# Side-chain replacements in a minibinder for RNA 2',3'-cyclic phosphodiesterase

The target was RNA 2',3'-cyclic phosphodiesterase from a Deltaproteobacteria bacterium.

Target sequence: MEIRSFLAFELPGEMRDALSRLSSELRPLLPGARWVRAENIHLTVVFLGQVPESSIEGITGVAKSTCDRYGAFDIGLKGVGVFSGPRNPRVLWVGLQADLERMSNFRNVLQRKLRPFGVREEKRPFRPHLTLCRFKKGSRGGPPLEKILDGYQDFSGPFYRLQELILFKSDLTPAGSIYTKLARFSLAGTR

Starting binder sequence: MLDEEALANASSAEEAVEVARRWSPDMSFDELYDFLNDNEDRFEQVLEAIEQDGGDAWFEEFDR

All structures and binding changes described here were computed, not measured.

1. With the binder replacement Glu15→Asp, the predicted interaction was essentially undisturbed. In helix 2, glutamate had rested against target Arg120, and the shorter aspartate kept that contact while adding a salt bridge. Elsewhere, binder Glu44 lost its hydrogen bond to target Tyr179, so gains and losses may have cancelled. The starting design remained the baseline.

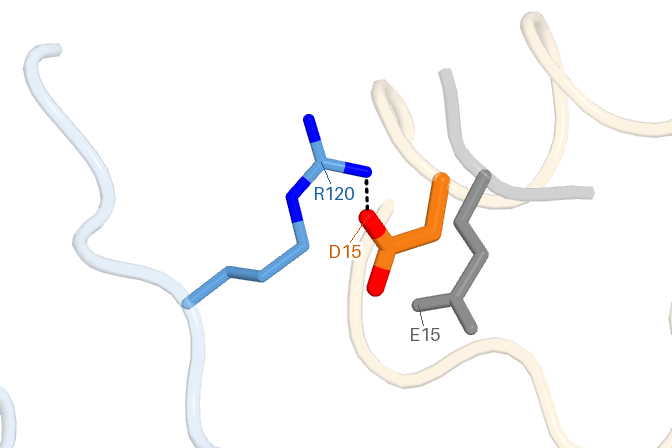
Glu15→Asp beside target Arg120, with the old side chain in gray, the new one in orange and the target residue in blue. Only one of the repeated predictions is pictured each time, with dashes for its possible hydrogen bonds; the description keeps to bonds found in a majority of the models.

2. When edited by Gly54→Ile, the binder was predicted to bind less strongly. The loop glycine had grazed target Arg124. Isoleucine instead brushed target Phe83, with which binder Asp56 and Phe59 lost contact. A branched residue may have restricted the loop and shifted helix 5. Glycine was retained.

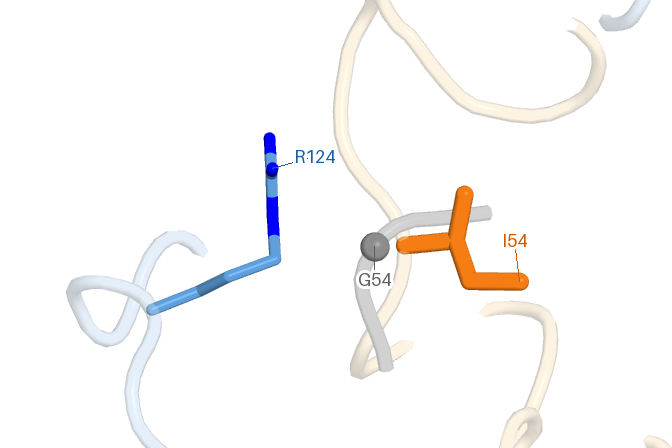
Gly54→Ile, shown with target Arg124.

3. Under the Ala49→Asn variant, modelled binding was largely unaffected. Both side chains lay against target Phe47 from helix 4, and the amide found no hydrogen-bond partner on the target. The site apparently accepted a modest increase in size without rewarding it, and the baseline stood.

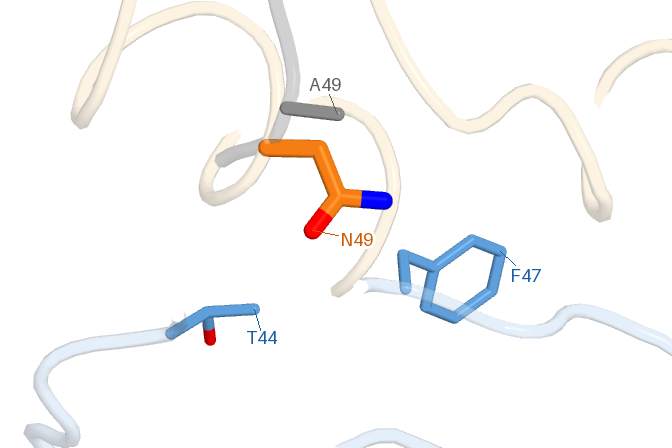
Ala49→Asn, shown with target Thr44 and Phe47.

4. After Tyr33→Phe and Gln45→Phe together, the computed interaction was about as strong as before. In helix 3, Phe33 kept tyrosine's contact with target Arg90 and also reached Val91 and Arg134. In helix 4, Phe45 gave up glutamine's hydrogen bond to target Arg4 but spread onto Phe47 and Gly49. Wider packing may only have balanced lost hydrogen bonding, and the pair was not adopted.

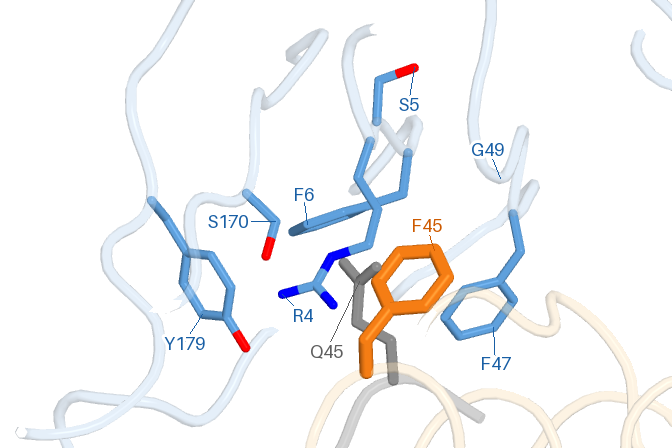
Gln45→Phe among target residues including Arg4, Phe6, Phe47 and Gly49.

5. When edited by Glu51→Leu, the binder was predicted to bind far less strongly. From helix 4, glutamate had formed a hydrogen bond with target Thr131 and a salt bridge with target Arg134. Leucine could form neither, although it still met target Val91 and kept the backbone hydrogen bond to His129. The large penalty probably reflected the missing carboxylate, and glutamate stayed.

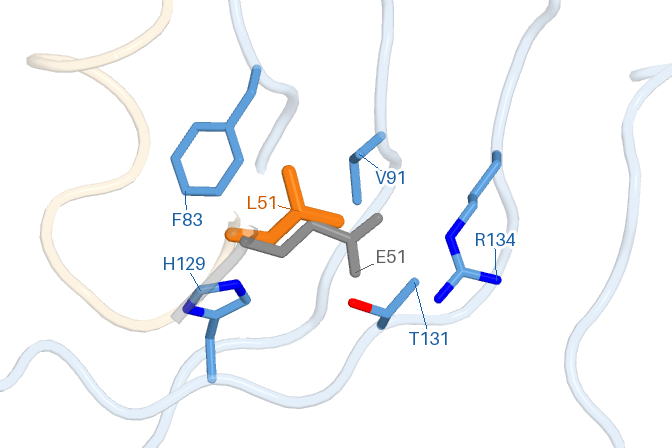
Glu51→Leu, shown with target Phe83, Val91, His129, Thr131 and Arg134.

6. Under the Phe59→Asp variant, predicted binding scarcely changed. The ring in helix 5 had touched target Phe83, Ser84, Arg90 and Val91, whereas aspartate found no lasting partner. Binder Trp58 now met target Phe83 and Ser84, so a neighbouring aromatic residue may have compensated. The baseline was kept.

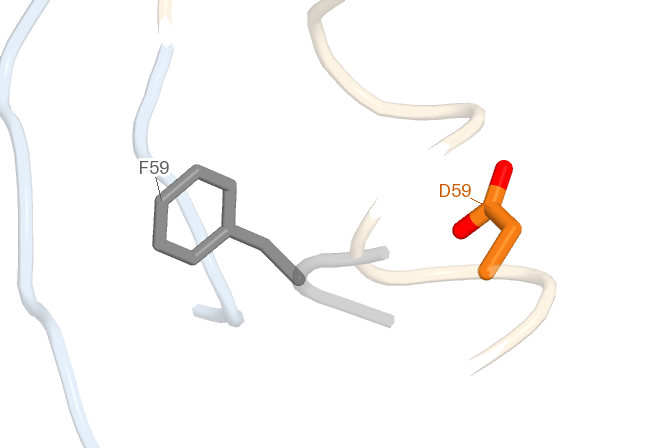
Phe59→Asp, with the old binder superimposed on the new pose.

7. Following Asp53→Glu, the modelled interaction remained much the same. The loop aspartate had touched target Glu122 despite their like charges. Glutamate lost that packing but stayed close, presumably leaving the repulsion unresolved. The replacement was not carried forward.

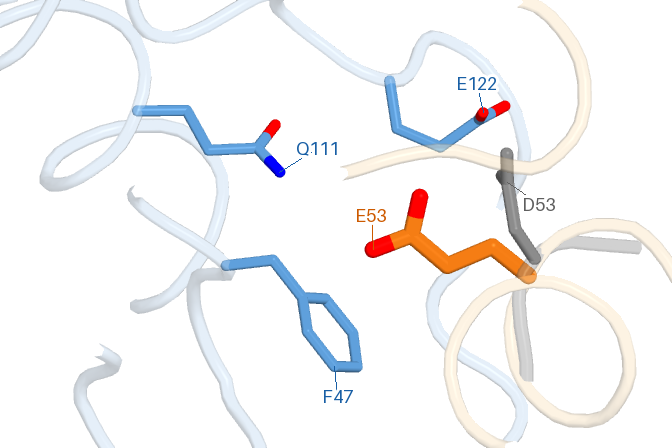
Asp53→Glu, shown with target Phe47, Gln111 and Glu122.

8. With Glu40→Pro and Glu48→Asp, both in helix 4, the binder was expected to bind less strongly. Proline removed salt bridges to target Arg34 and Arg134. Asp48 formed its own bridge to that Arg134 but lost glutamate's hydrogen bond to target Thr44 and its contact with Phe47. Either replacement could have caused the decline, and both were discarded.

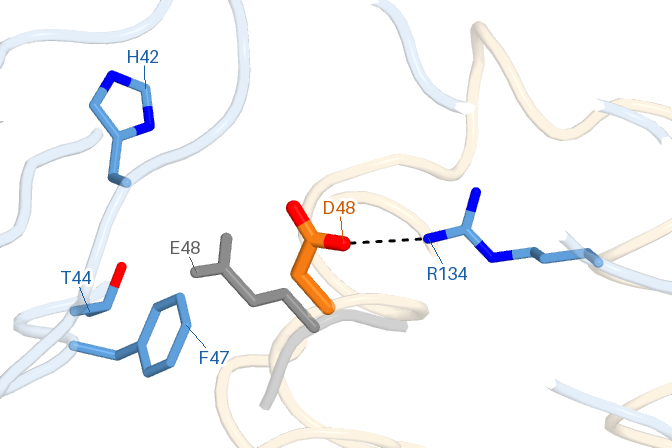
Glu48→Asp, shown with target His42, Thr44, Phe47 and Arg134.

9. Under the variant combining Ser11→Thr and Gln45→Phe, interaction was predicted to be favoured. The loop serine had only skimmed target Phe47, while threonine, with its extra methyl group, settled against it. Phe45 again exchanged a hydrogen bond to target Arg4 for contact with Phe47 and Gly49. Joint packing around the target's ring may explain why this pair helped when that of trial 4 did not, although neither replacement was tested alone. This design became the baseline.

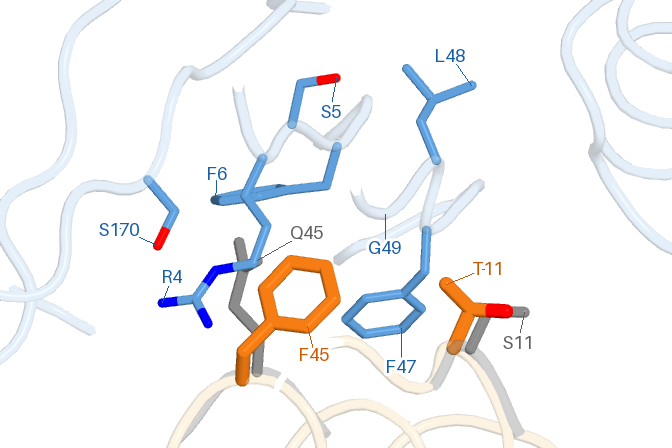
Gln45→Phe and Ser11→Thr among target residues including Arg4, Phe6, Phe47 and Gly49.

10. With Glu15→Trp and Asn37→Tyr, the computed interaction was roughly unchanged. Trp15 lost glutamate's contact with target Arg120 and found no steady alternative. In helix 3, Tyr37 lay along target Arg34, Arg134, Phe135 and Lys136, trading asparagine's hydrogen bonds to Arg34 and the Phe135 backbone for one to the Lys136 backbone. Opposing effects may have been hidden within the pair, which was not kept.

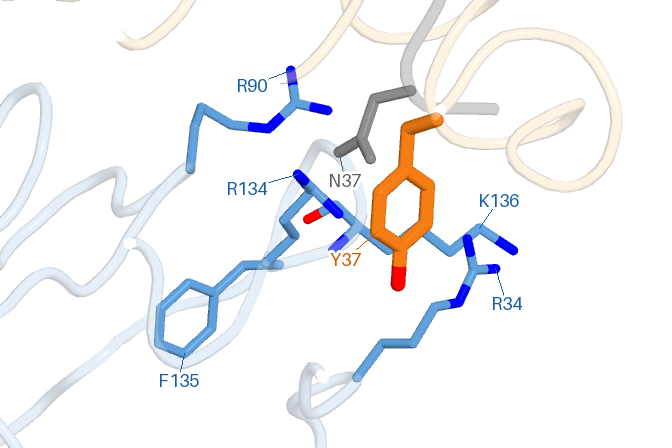
Asn37→Tyr, shown with target Arg34, Arg90, Arg134, Phe135 and Lys136.

11. When edited by Arg42→Ala and Phe59→Met, the binder was predicted to bind more weakly. Position 42 in helix 4 made only glancing contact with target Leu172 before and after. Met59 kept the ring's contact with target Phe83 but met Ser84 instead of Arg90, and binder Leu47 parted from target Arg134. Since Phe59 had been dispensable in trial 6, the contacts offered no clear explanation. The baseline stood.

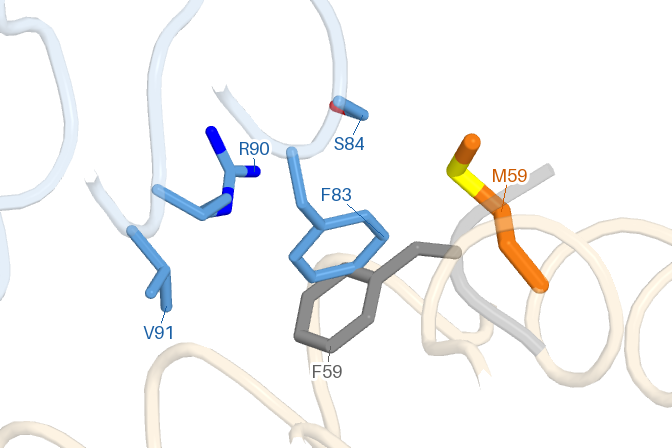
Phe59→Met, shown with target Phe83, Ser84, Arg90 and Val91.

12. Under the Ala49→Tyr variant, modelled binding was disfavoured. Tyrosine touched target Phe47 as alanine had, but binder Thr11 lost its contact with that ring. Given the earlier tolerance of asparagine, the much larger side chain may have crowded this part of the interface. Alanine was retained.

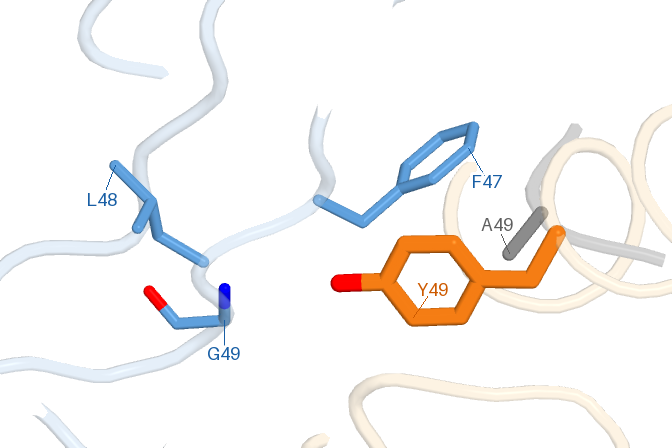
Ala49→Tyr, shown with target Phe47, Leu48 and Gly49.

13. After Glu48→Gln, the predicted interaction was essentially undisturbed. Glutamine stayed against target Phe47 but lost the hydrogen bond that glutamate made to target Tyr179 in this baseline. Charge therefore seemed unnecessary here when length was preserved, although a new salt bridge between binder Glu44 and target Arg134 may have compensated. The baseline did not change.

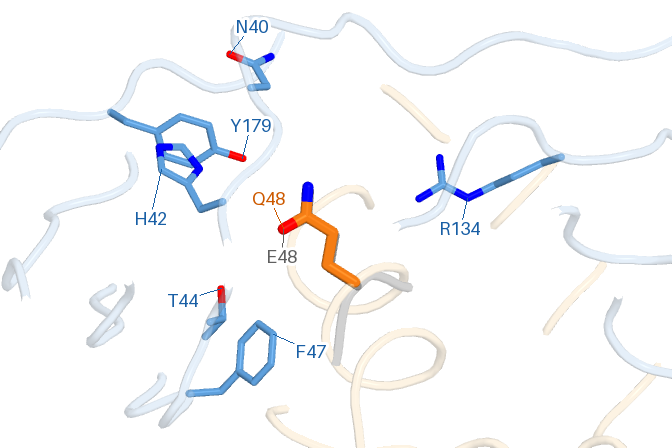
Glu48→Gln among target residues including Thr44, Phe47, Arg134 and Tyr179.

14. With Thr11→Tyr and Glu18→Trp, the binder was expected to hold the target less strongly. Tyr11 met target Gly49 instead of Phe47, and binder Phe45 lost its own contact with that glycine. In helix 2, Trp18 forfeited the salt bridge to target Arg120 and gained no stable contact. Disrupted packing, lost charge pairing or both could have been responsible, and the pair was dropped.

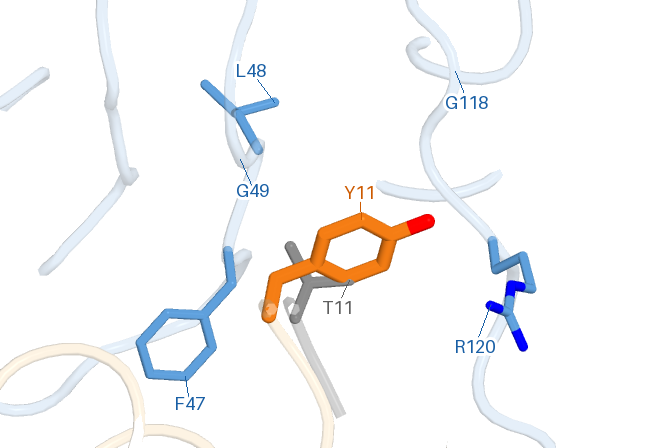
Thr11→Tyr among target residues including Phe47, Gly49 and Arg120.

15. Under the Asn37→Leu variant, interaction was predicted to be favoured. Leucine gave up asparagine's side-chain hydrogen bonds to target Arg34 and Phe135, but its backbone still bonded to Arg34, and it lay against target Lys136 as well as Arg134. Nearby, binder Asp34 gained a hydrogen bond to the backbone of target Lys137. Leucine probably suited the hydrocarbon stems of these basic residues, and the variant became the baseline.

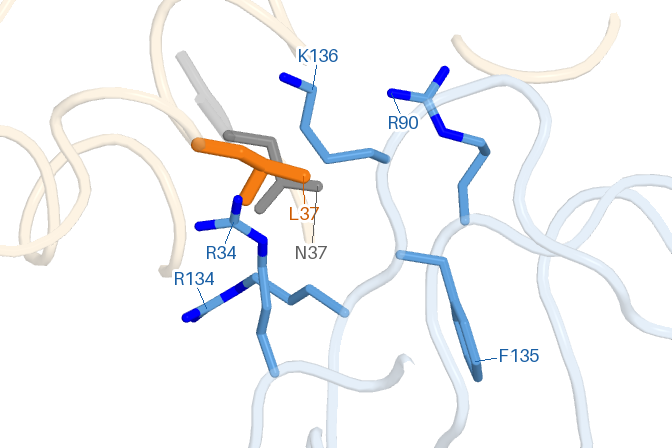
Asn37→Leu, shown with target Arg34, Arg90, Arg134, Phe135 and Lys136.

16. Following Tyr33→Phe and Glu51→Asp, the computed interaction stayed about level. Phe33 again added contacts with target Val91 and Arg134. Asp51 lost glutamate's packing against those residues but preserved the salt bridge to Arg134 and the hydrogen bond to target Thr131. The contrast with leucine suggested that the carboxylate mattered more than chain length, though Phe33 may have offset a cost. Neither replacement was adopted.

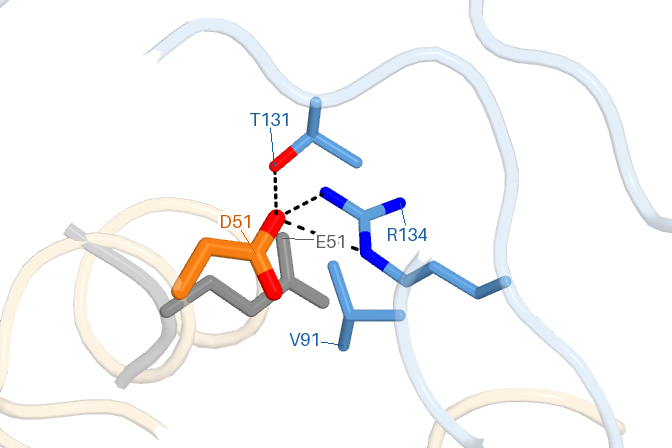
Glu51→Asp, shown with target Val91, Thr131 and Arg134.

The best design overall came from trial 15 and carried Ser11→Thr, Asn37→Leu and Gln45→Phe. It was predicted to bind more strongly than the starting design, and its interface was modelled with confidence.

Final binder sequence: MLDEEALANATSAEEAVEVARRWSPDMSFDELYDFLLDNEDRFEFVLEAIEQDGGDAWFEEFDR

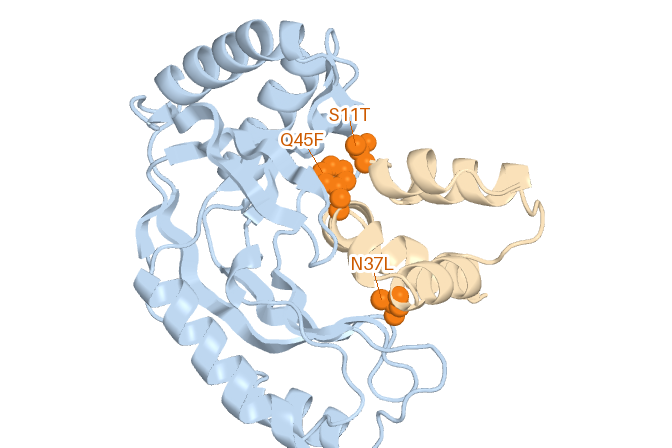
The final complex, with the target in pale blue, the binder in pale orange and the side chains that differ from the start as orange spheres.

Above all, the predictions favoured a carboxylate at binder position 51, facing target Thr131 and Arg134. They also favoured leucine at binder position 37, against target Arg134 and Lys136, and the combination of binder Thr11 and Phe45 around target Phe47, with a small residue at binder position 49. Acidic residues complemented the target's basic surface: binder Glu18 paired with target Arg120, and binder Glu40 with target Arg34 and Arg134. Both seemed worth keeping, although each was removed only alongside another replacement.

The predictions argued against leucine at binder position 51, a bulky ring at 49 and a branched residue in place of the loop glycine at 54. Tryptophans at binder positions 15 and 18 found no steady partner, while conservative changes at 15, 48 and 53 were tolerated without gain. The favoured binder kept its acidic anchor and added well-fitted nonpolar contact on either side of it.